Biochemist: An asparagine stands amid the greasy side chains of one helix in our target, a bacterial YqeY-like protein.

The target sequence is: MQEKIKAELKQAMMNKDMERLGVLRMLSAAFTNELVYLQKLPTDALEDAEVLKVLKRELKKRKDAIEQFTNAGRPELAEGEMAEAKIIEEFLPAQMSREEILAKVSEKLAAEAIDPSKKGQFVGTMLKELGDSADGALVKEVIDELVK

The starting minibinder, 63 residues long, is: SDFEIFLRQFRRDVGPFLEDLARLIRQGTERARRLIPVLLEAAGDTLERSAPRLERIIRARAQ

Predicted starting complex, target first:
């Protein structure tokens, strides 16, 4: 996955696609920071799961910014964030909305009651069931909201 | 306000690099010292990519 992003970066340079290049360079910088955060060597590679986590985190940052600018009556400033989010989404499987995640979690909870002491196991179960289609932090947030 | 959104966007982009830099400085190991230039270069790339966007926000606010 990280190698694909490196190849896409090189291709964007060759095509002179400056917007795409800018996003891919920003993602590359975020991968470097993640290596440091994980206390890995600069020559190490991130695992696919770690790459996916970084991509999802960067996407959420853009979606939060879109919401903030839109709520402030500045949709023209949100357009730049939307363009970046679209490029980041190219490397992710189709992502479930918060509402879709809420519906799935609620359906599961209605089918079987979950002891609040086992919430962590339930988070893991839902992440496995939903796979890469759902933001793990958003899934956990929804479960925290529903399981007290 | 546009200023608060501007600051949030700036903190979102730069904050994680500053946090990791502070962690490396506190560690003070030889490994941490080797990583500081790598992290600073990545932070610089992030700032460079964000600068035109930040400038546009500032100019839009001034109007």
């Amino acid at each position: 996955m990280q190698e694909k992003i490196k190849a896409e970066l090189k291709q964007a340079m060759m095509n002179k696609d400056m917007e795409r290049l800018g996003v891919l360079r920003m993602l590359s910088a975020a991968f470097t920071n993640e290596l440091v955060y994980l206390q890995k060597l600069p020559t190490d590679a991130l695992e696919d799961a770690e790459v996916l986590k970084v991509l999802k985190r960067e996407l959420k940052k853009r979606k939060d910014a879109i919401e903030q600018f839109t709520n402030a009556g500045r949709p023209e400033l949100a357009e730049g964030e939307m363009a970046e989010a679209k490029i980041i989404e190219e490397f992710l499987p189709a992502q479930m909305s918060r509402e879709e995640i809420l519906a799935k979690v609620s359906e599961k909870l209605a089918a079987e009651a979950i002891d609040p002491s086992k919430k962590g196991q339930f988070v893991g179960t839902m992440l496995k069931e939903l796979g890469d289609s759902a933001d793990g932090a958003l899934v956990k947030e929804v479960i925290d909201e529903l399981v007290k | 306000s546009d200023f608060e959104i501007f600051l949030r966007q700036f903190r979102r982009d730069v904050g994680p690099f500053l946090e990791d830099l502070a962690r490396l400085i506190r560690q003070g190991t030889e490994r941490a010292r080797r990583l500081i230039p790598v992290l600073l270069e990545a932070a610089g790339d992030t700032l460079e990519r964000s600068a035109p966007r930040l400038e546009r926000i500032i100019r839009a606010r001034a109007q």

Structural biologist: Both binder helices lie against the target, and the first meets that asparagine, N33. All structures and binding effects here are predictions, so experiments might disagree.

Biochemist: The first round mutates the binder's second helix with R49Y. What happens?

Structural biologist: Computed binding is about level, so the starting design remains the incumbent, our best so far. Arginine rests against target G22. Tyrosine also reaches target M26 and hydrogen-bonds to R62 and E84, but the extra contacts bring no clear benefit.

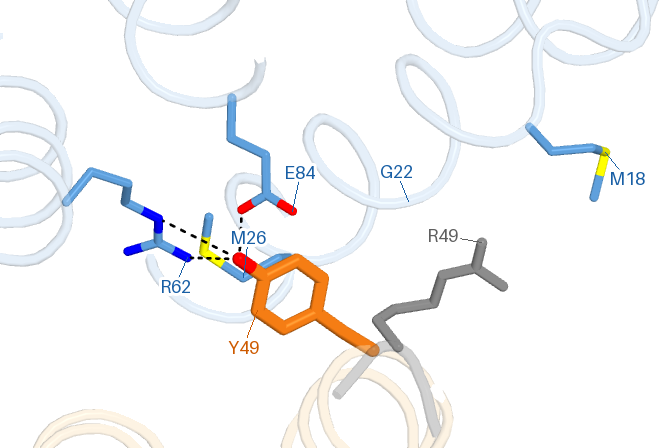
R49Y near target G22, M26, R62 and E84, with the old side chain gray, the new one orange and target residues blue. Only one of the repeated predictions is pictured each time, with dashes for its possible hydrogen bonds; the text counts only contacts that most of the models share.

Biochemist: What about D20N+R31Q?

Structural biologist: Computed binding goes up, and both mutations are kept. On the first helix, N20 preserves aspartate's hydrogen bond to target N33 and its packing against V36 and Y37. It adds a bond to the N33 backbone, plausibly because an amide can donate hydrogen bonds. On the second helix, R31 grazed target Q39 and L41, while Q31 grazes only L41. Either mutation could be responsible.

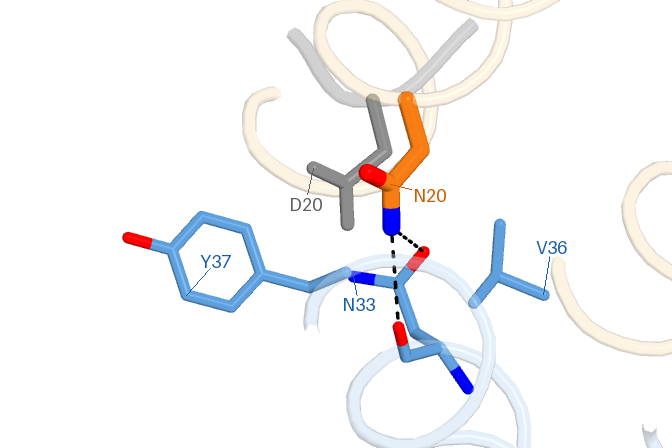
D20N beside target N33, V36 and Y37.

Biochemist: And L35I, on the second helix?

Structural biologist: It raises computed binding and joins the incumbent. Leucine lay against target P42, whereas isoleucine touches V36 too, so branching nearer the backbone seems to suit this hydrophobic patch. Elsewhere, the backbone of binder P16 gains a hydrogen bond to target N33, and binder Q31 and D45 settle against target L41 and R25, respectively.

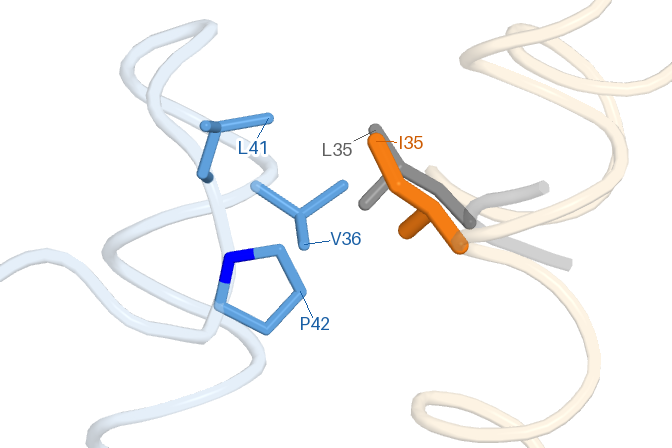
L35I with target V36, L41 and P42.

Biochemist: What does D2E do at the start of the first helix?

Structural biologist: Computed binding goes up, making this the incumbent. Glutamate keeps the salt bridge to target R74 and the contact with L77, and its extra methylene probably explains why it now reaches F69.

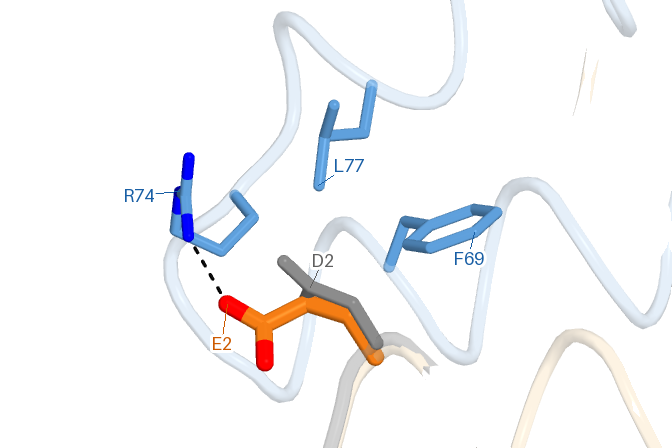
D2E among target F69, R74 and L77.

Biochemist: How does F17I+R56A fare?

Structural biologist: Computed binding drops sharply. On the first helix, F17 covered target A29 and N33, but isoleucine reaches only N33. On the second, R56 skimmed target L77, G80 and E81, while alanine skims just L77. Hydrogen bonds from binder Q9 to target E81 and binder P16 to target N33 also vanish. Losing the ring may matter most, though neither mutation is tested alone.

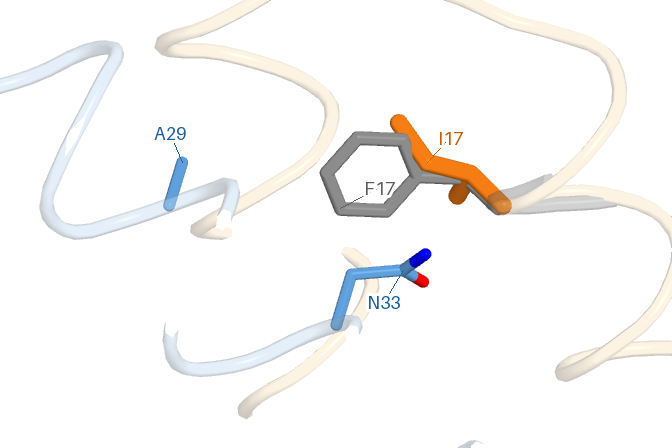
F17I against target A29 and N33.

Biochemist: What comes of A43L+R49Y?

Structural biologist: Computed binding goes down. Binder position 43 has no lasting target contact either way. In the incumbent, R49 touches target G22 and M26 and forms a salt bridge with E84. Tyrosine trades that bridge for hydrogen bonds to target R62 and E84. Binder Q9 also switches from target E81 to K61.

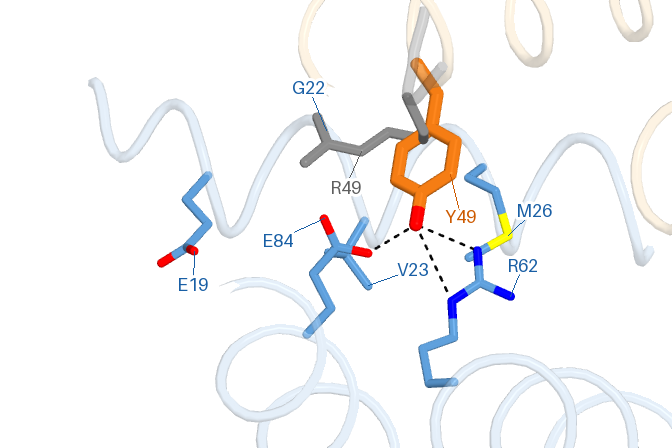
R49Y near target V23, M26, R62 and E84.

Biochemist: And T46R+R49Y?

Structural biologist: That sends computed binding far down. Like threonine, R46 on the second helix touches target M26. It gains a salt bridge to target E58 but sits near the positive K61 and R62, while Y49 again gives up the bridge to target E84. Repulsion may compound that loss.

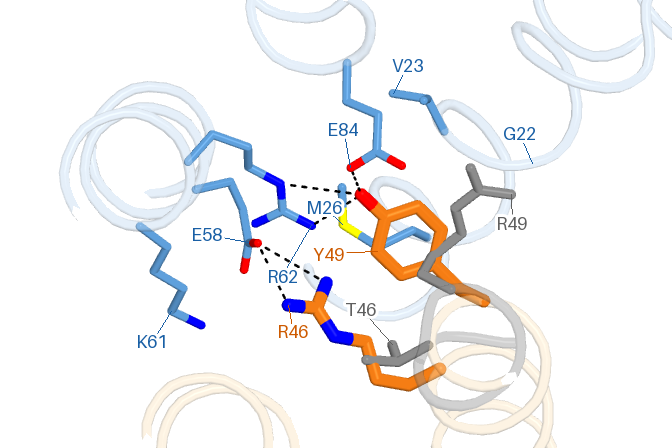
T46R+R49Y with target M26, E58, K61, R62 and E84.

Biochemist: How about I35M+I57V, both on the second helix?

Structural biologist: Computed binding falls steeply. Methionine retains target P42 but loses V36, as does binder L39. Binder position 57 only brushes target F69 and L77 before and after, so the clearer disruption is around V36.

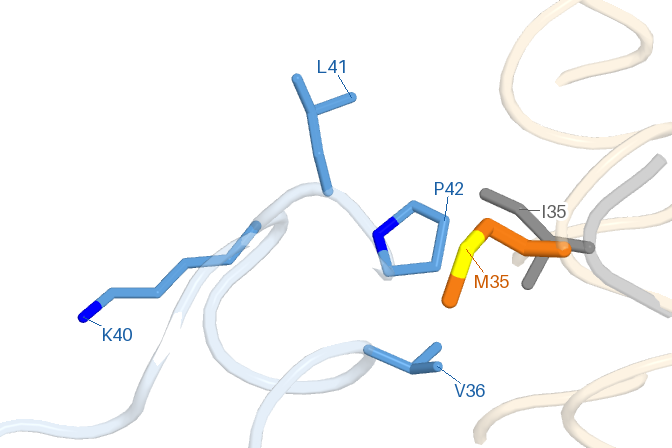
I35M beside target V36, L41 and P42.

Biochemist: What does R49Y+I57V give?

Structural biologist: Lower computed binding. Binder V57 and A60 now lean on target L77, but that apparently cannot offset losses that include the R49 salt bridge to target E84 and binder Q9's bond to target E81.

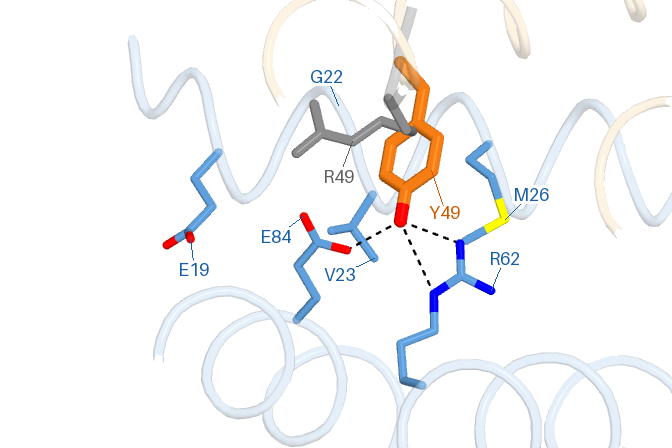
R49Y among target G22, V23, M26, R62 and E84.

Biochemist: And Q9H, on the first helix?

Structural biologist: Computed binding goes down. Histidine still touches target A65 and adds K61, but loses glutamine's hydrogen bond to E81. The flexible amide probably positions its donor better than the ring can.

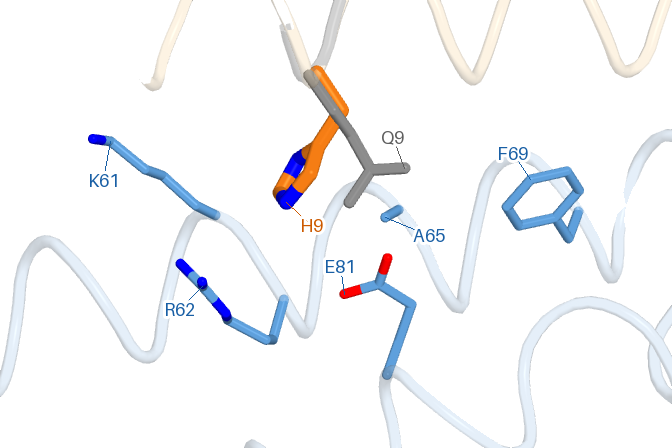
Q9H near target K61, A65 and E81.

Biochemist: What happens with I35A+A60G?

Structural biologist: There is a large fall in computed binding. Alanine touches target P42 but falls short of V36. Binder A60 grazed target R74 and L77, and glycine grazes only R74. Glycine may also loosen the second helix, but this round cannot separate the effects.

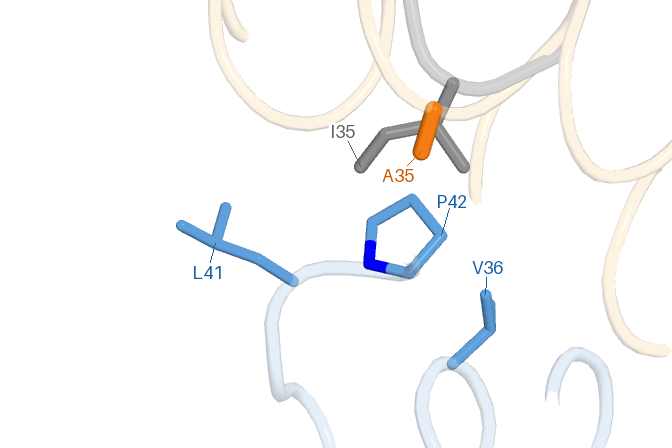
I35A with target V36, L41 and P42.

Biochemist: What about R49Y alone, on the present incumbent?

Structural biologist: This time computed binding goes down. Tyrosine again bonds to target R62 and E84, but it now replaces a salt bridge that the starting design lacked, which may explain the difference. Binder Q9 and P16 lose their hydrogen bonds too.

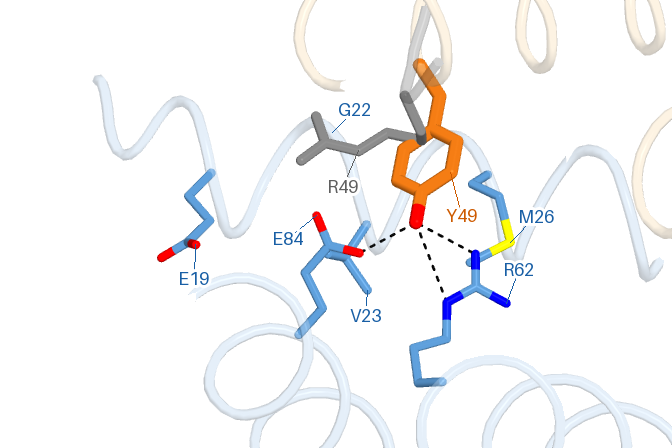
R49Y beside target V23, M26, R62 and E84.

Biochemist: And I35M+T46R?

Structural biologist: Computed binding goes down a long way. Here methionine keeps both target V36 and P42, although binder V38 loses P42. R46 stays on target M26 but brings positive charge near R62, and the binder's Q9 and P16 hydrogen bonds disappear.

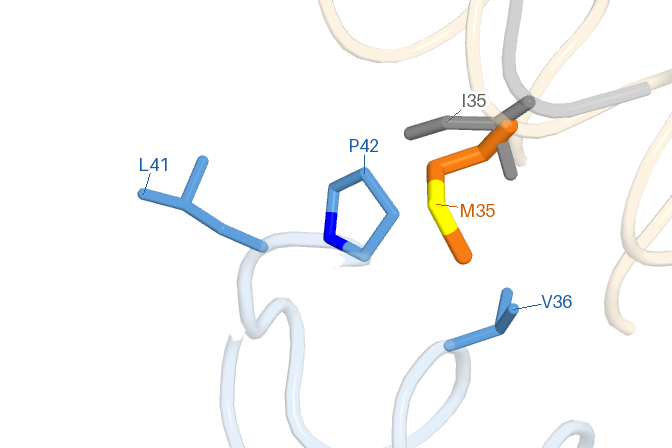
I35M against target V36, L41 and P42.

Biochemist: What does I35M do by itself?

Structural biologist: It lowers computed binding, though less than either pairing. Binder positions 35 and 39 lose target V36, and binder P16 loses its bond to target N33. That bond goes in every design with methionine or alanine here, suggesting that isoleucine helps seat the neighboring helix.

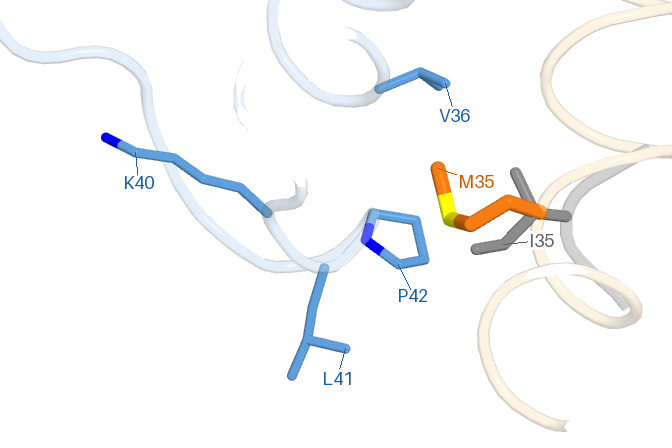
I35M near target V36, K40, L41 and P42.

Biochemist: And T46R by itself?

Structural biologist: Computed binding declines, again less than in the pairs. Contact with target M26 survives, but binder Q9 loses target E81. Every R46 variant puts its charge near target R62, so repulsion is a reasonable explanation.

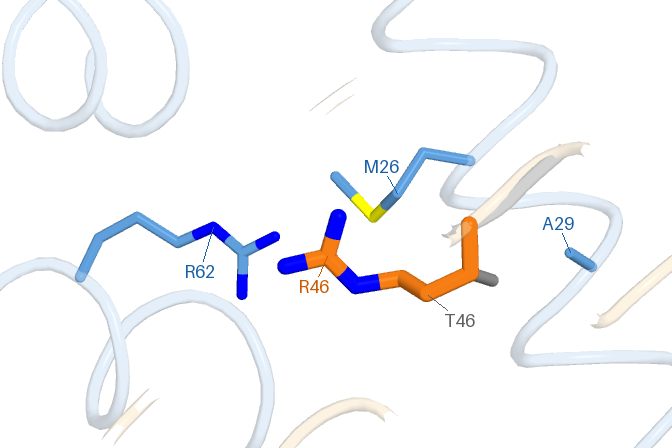
T46R with target M26, A29 and R62.

Biochemist: How does R49V+I57V turn out?

Structural biologist: Computed binding goes down. V49 maintains contact with target G22 and M26 but has no charge to pair with E84, while V57 hardly reaches target L77. This fits a role for the salt bridge without isolating it.

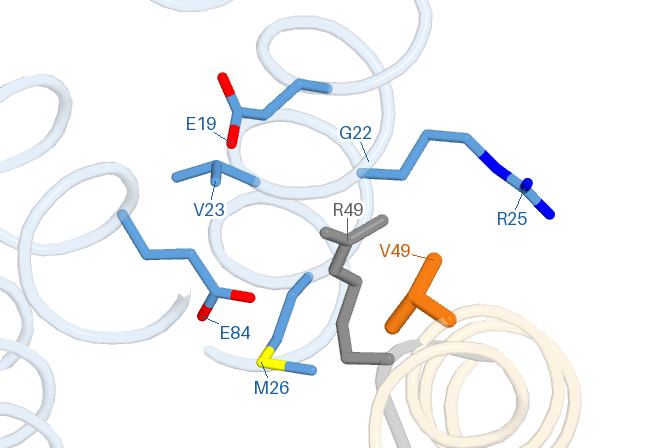
R49V near target G22, M26 and E84.

Biochemist: And V38I, on the second helix?

Structural biologist: Computed binding is essentially unchanged, and the incumbent stays. Both side chains rest on target P42, and the extra carbon finds no new partner.

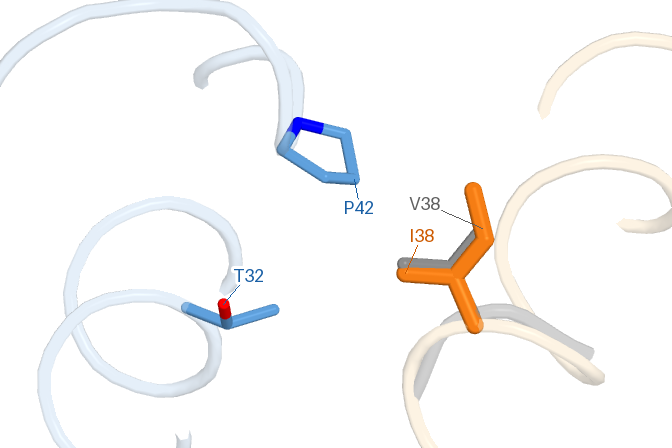
V38I beside target T32 and P42.

Biochemist: Which design comes out best overall?

Structural biologist: The one carrying D2E+D20N+R31Q+L35I, with computed binding far above the start.

Its sequence is: SEFEIFLRQFRRDVGPFLENLARLIRQGTEQARRIIPVLLEAAGDTLERSAPRLERIIRARAQ

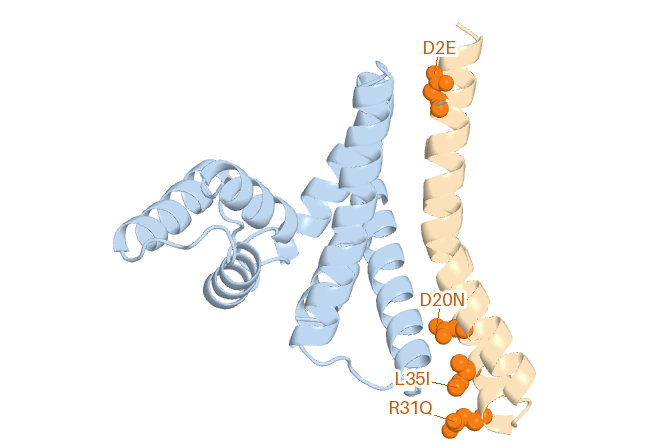
The final complex, with the target pale blue, the binder pale orange and the side chains of D2E+D20N+R31Q+L35I as orange spheres.

Biochemist: So what does this target want from a binder?

Structural biologist: The predictions favor isoleucine at binder position 35, spanning target V36 and P42, and glutamate at 2, pairing with target R74 while reaching F69. Glutamine at 9 supplies a hydrogen bond to target E81, and arginine at 49 a salt bridge to target E84. Around target N33, they favor an amide at binder position 20 and an aromatic ring at 17, although that evidence comes from paired mutations. Valine and isoleucine serve about equally at 38.

They disfavor methionine, and probably alanine, at binder position 35, histidine at 9, and arginine at 46 beside target R62. Above all, they discourage trading an established salt bridge or hydrogen bond for extra packing.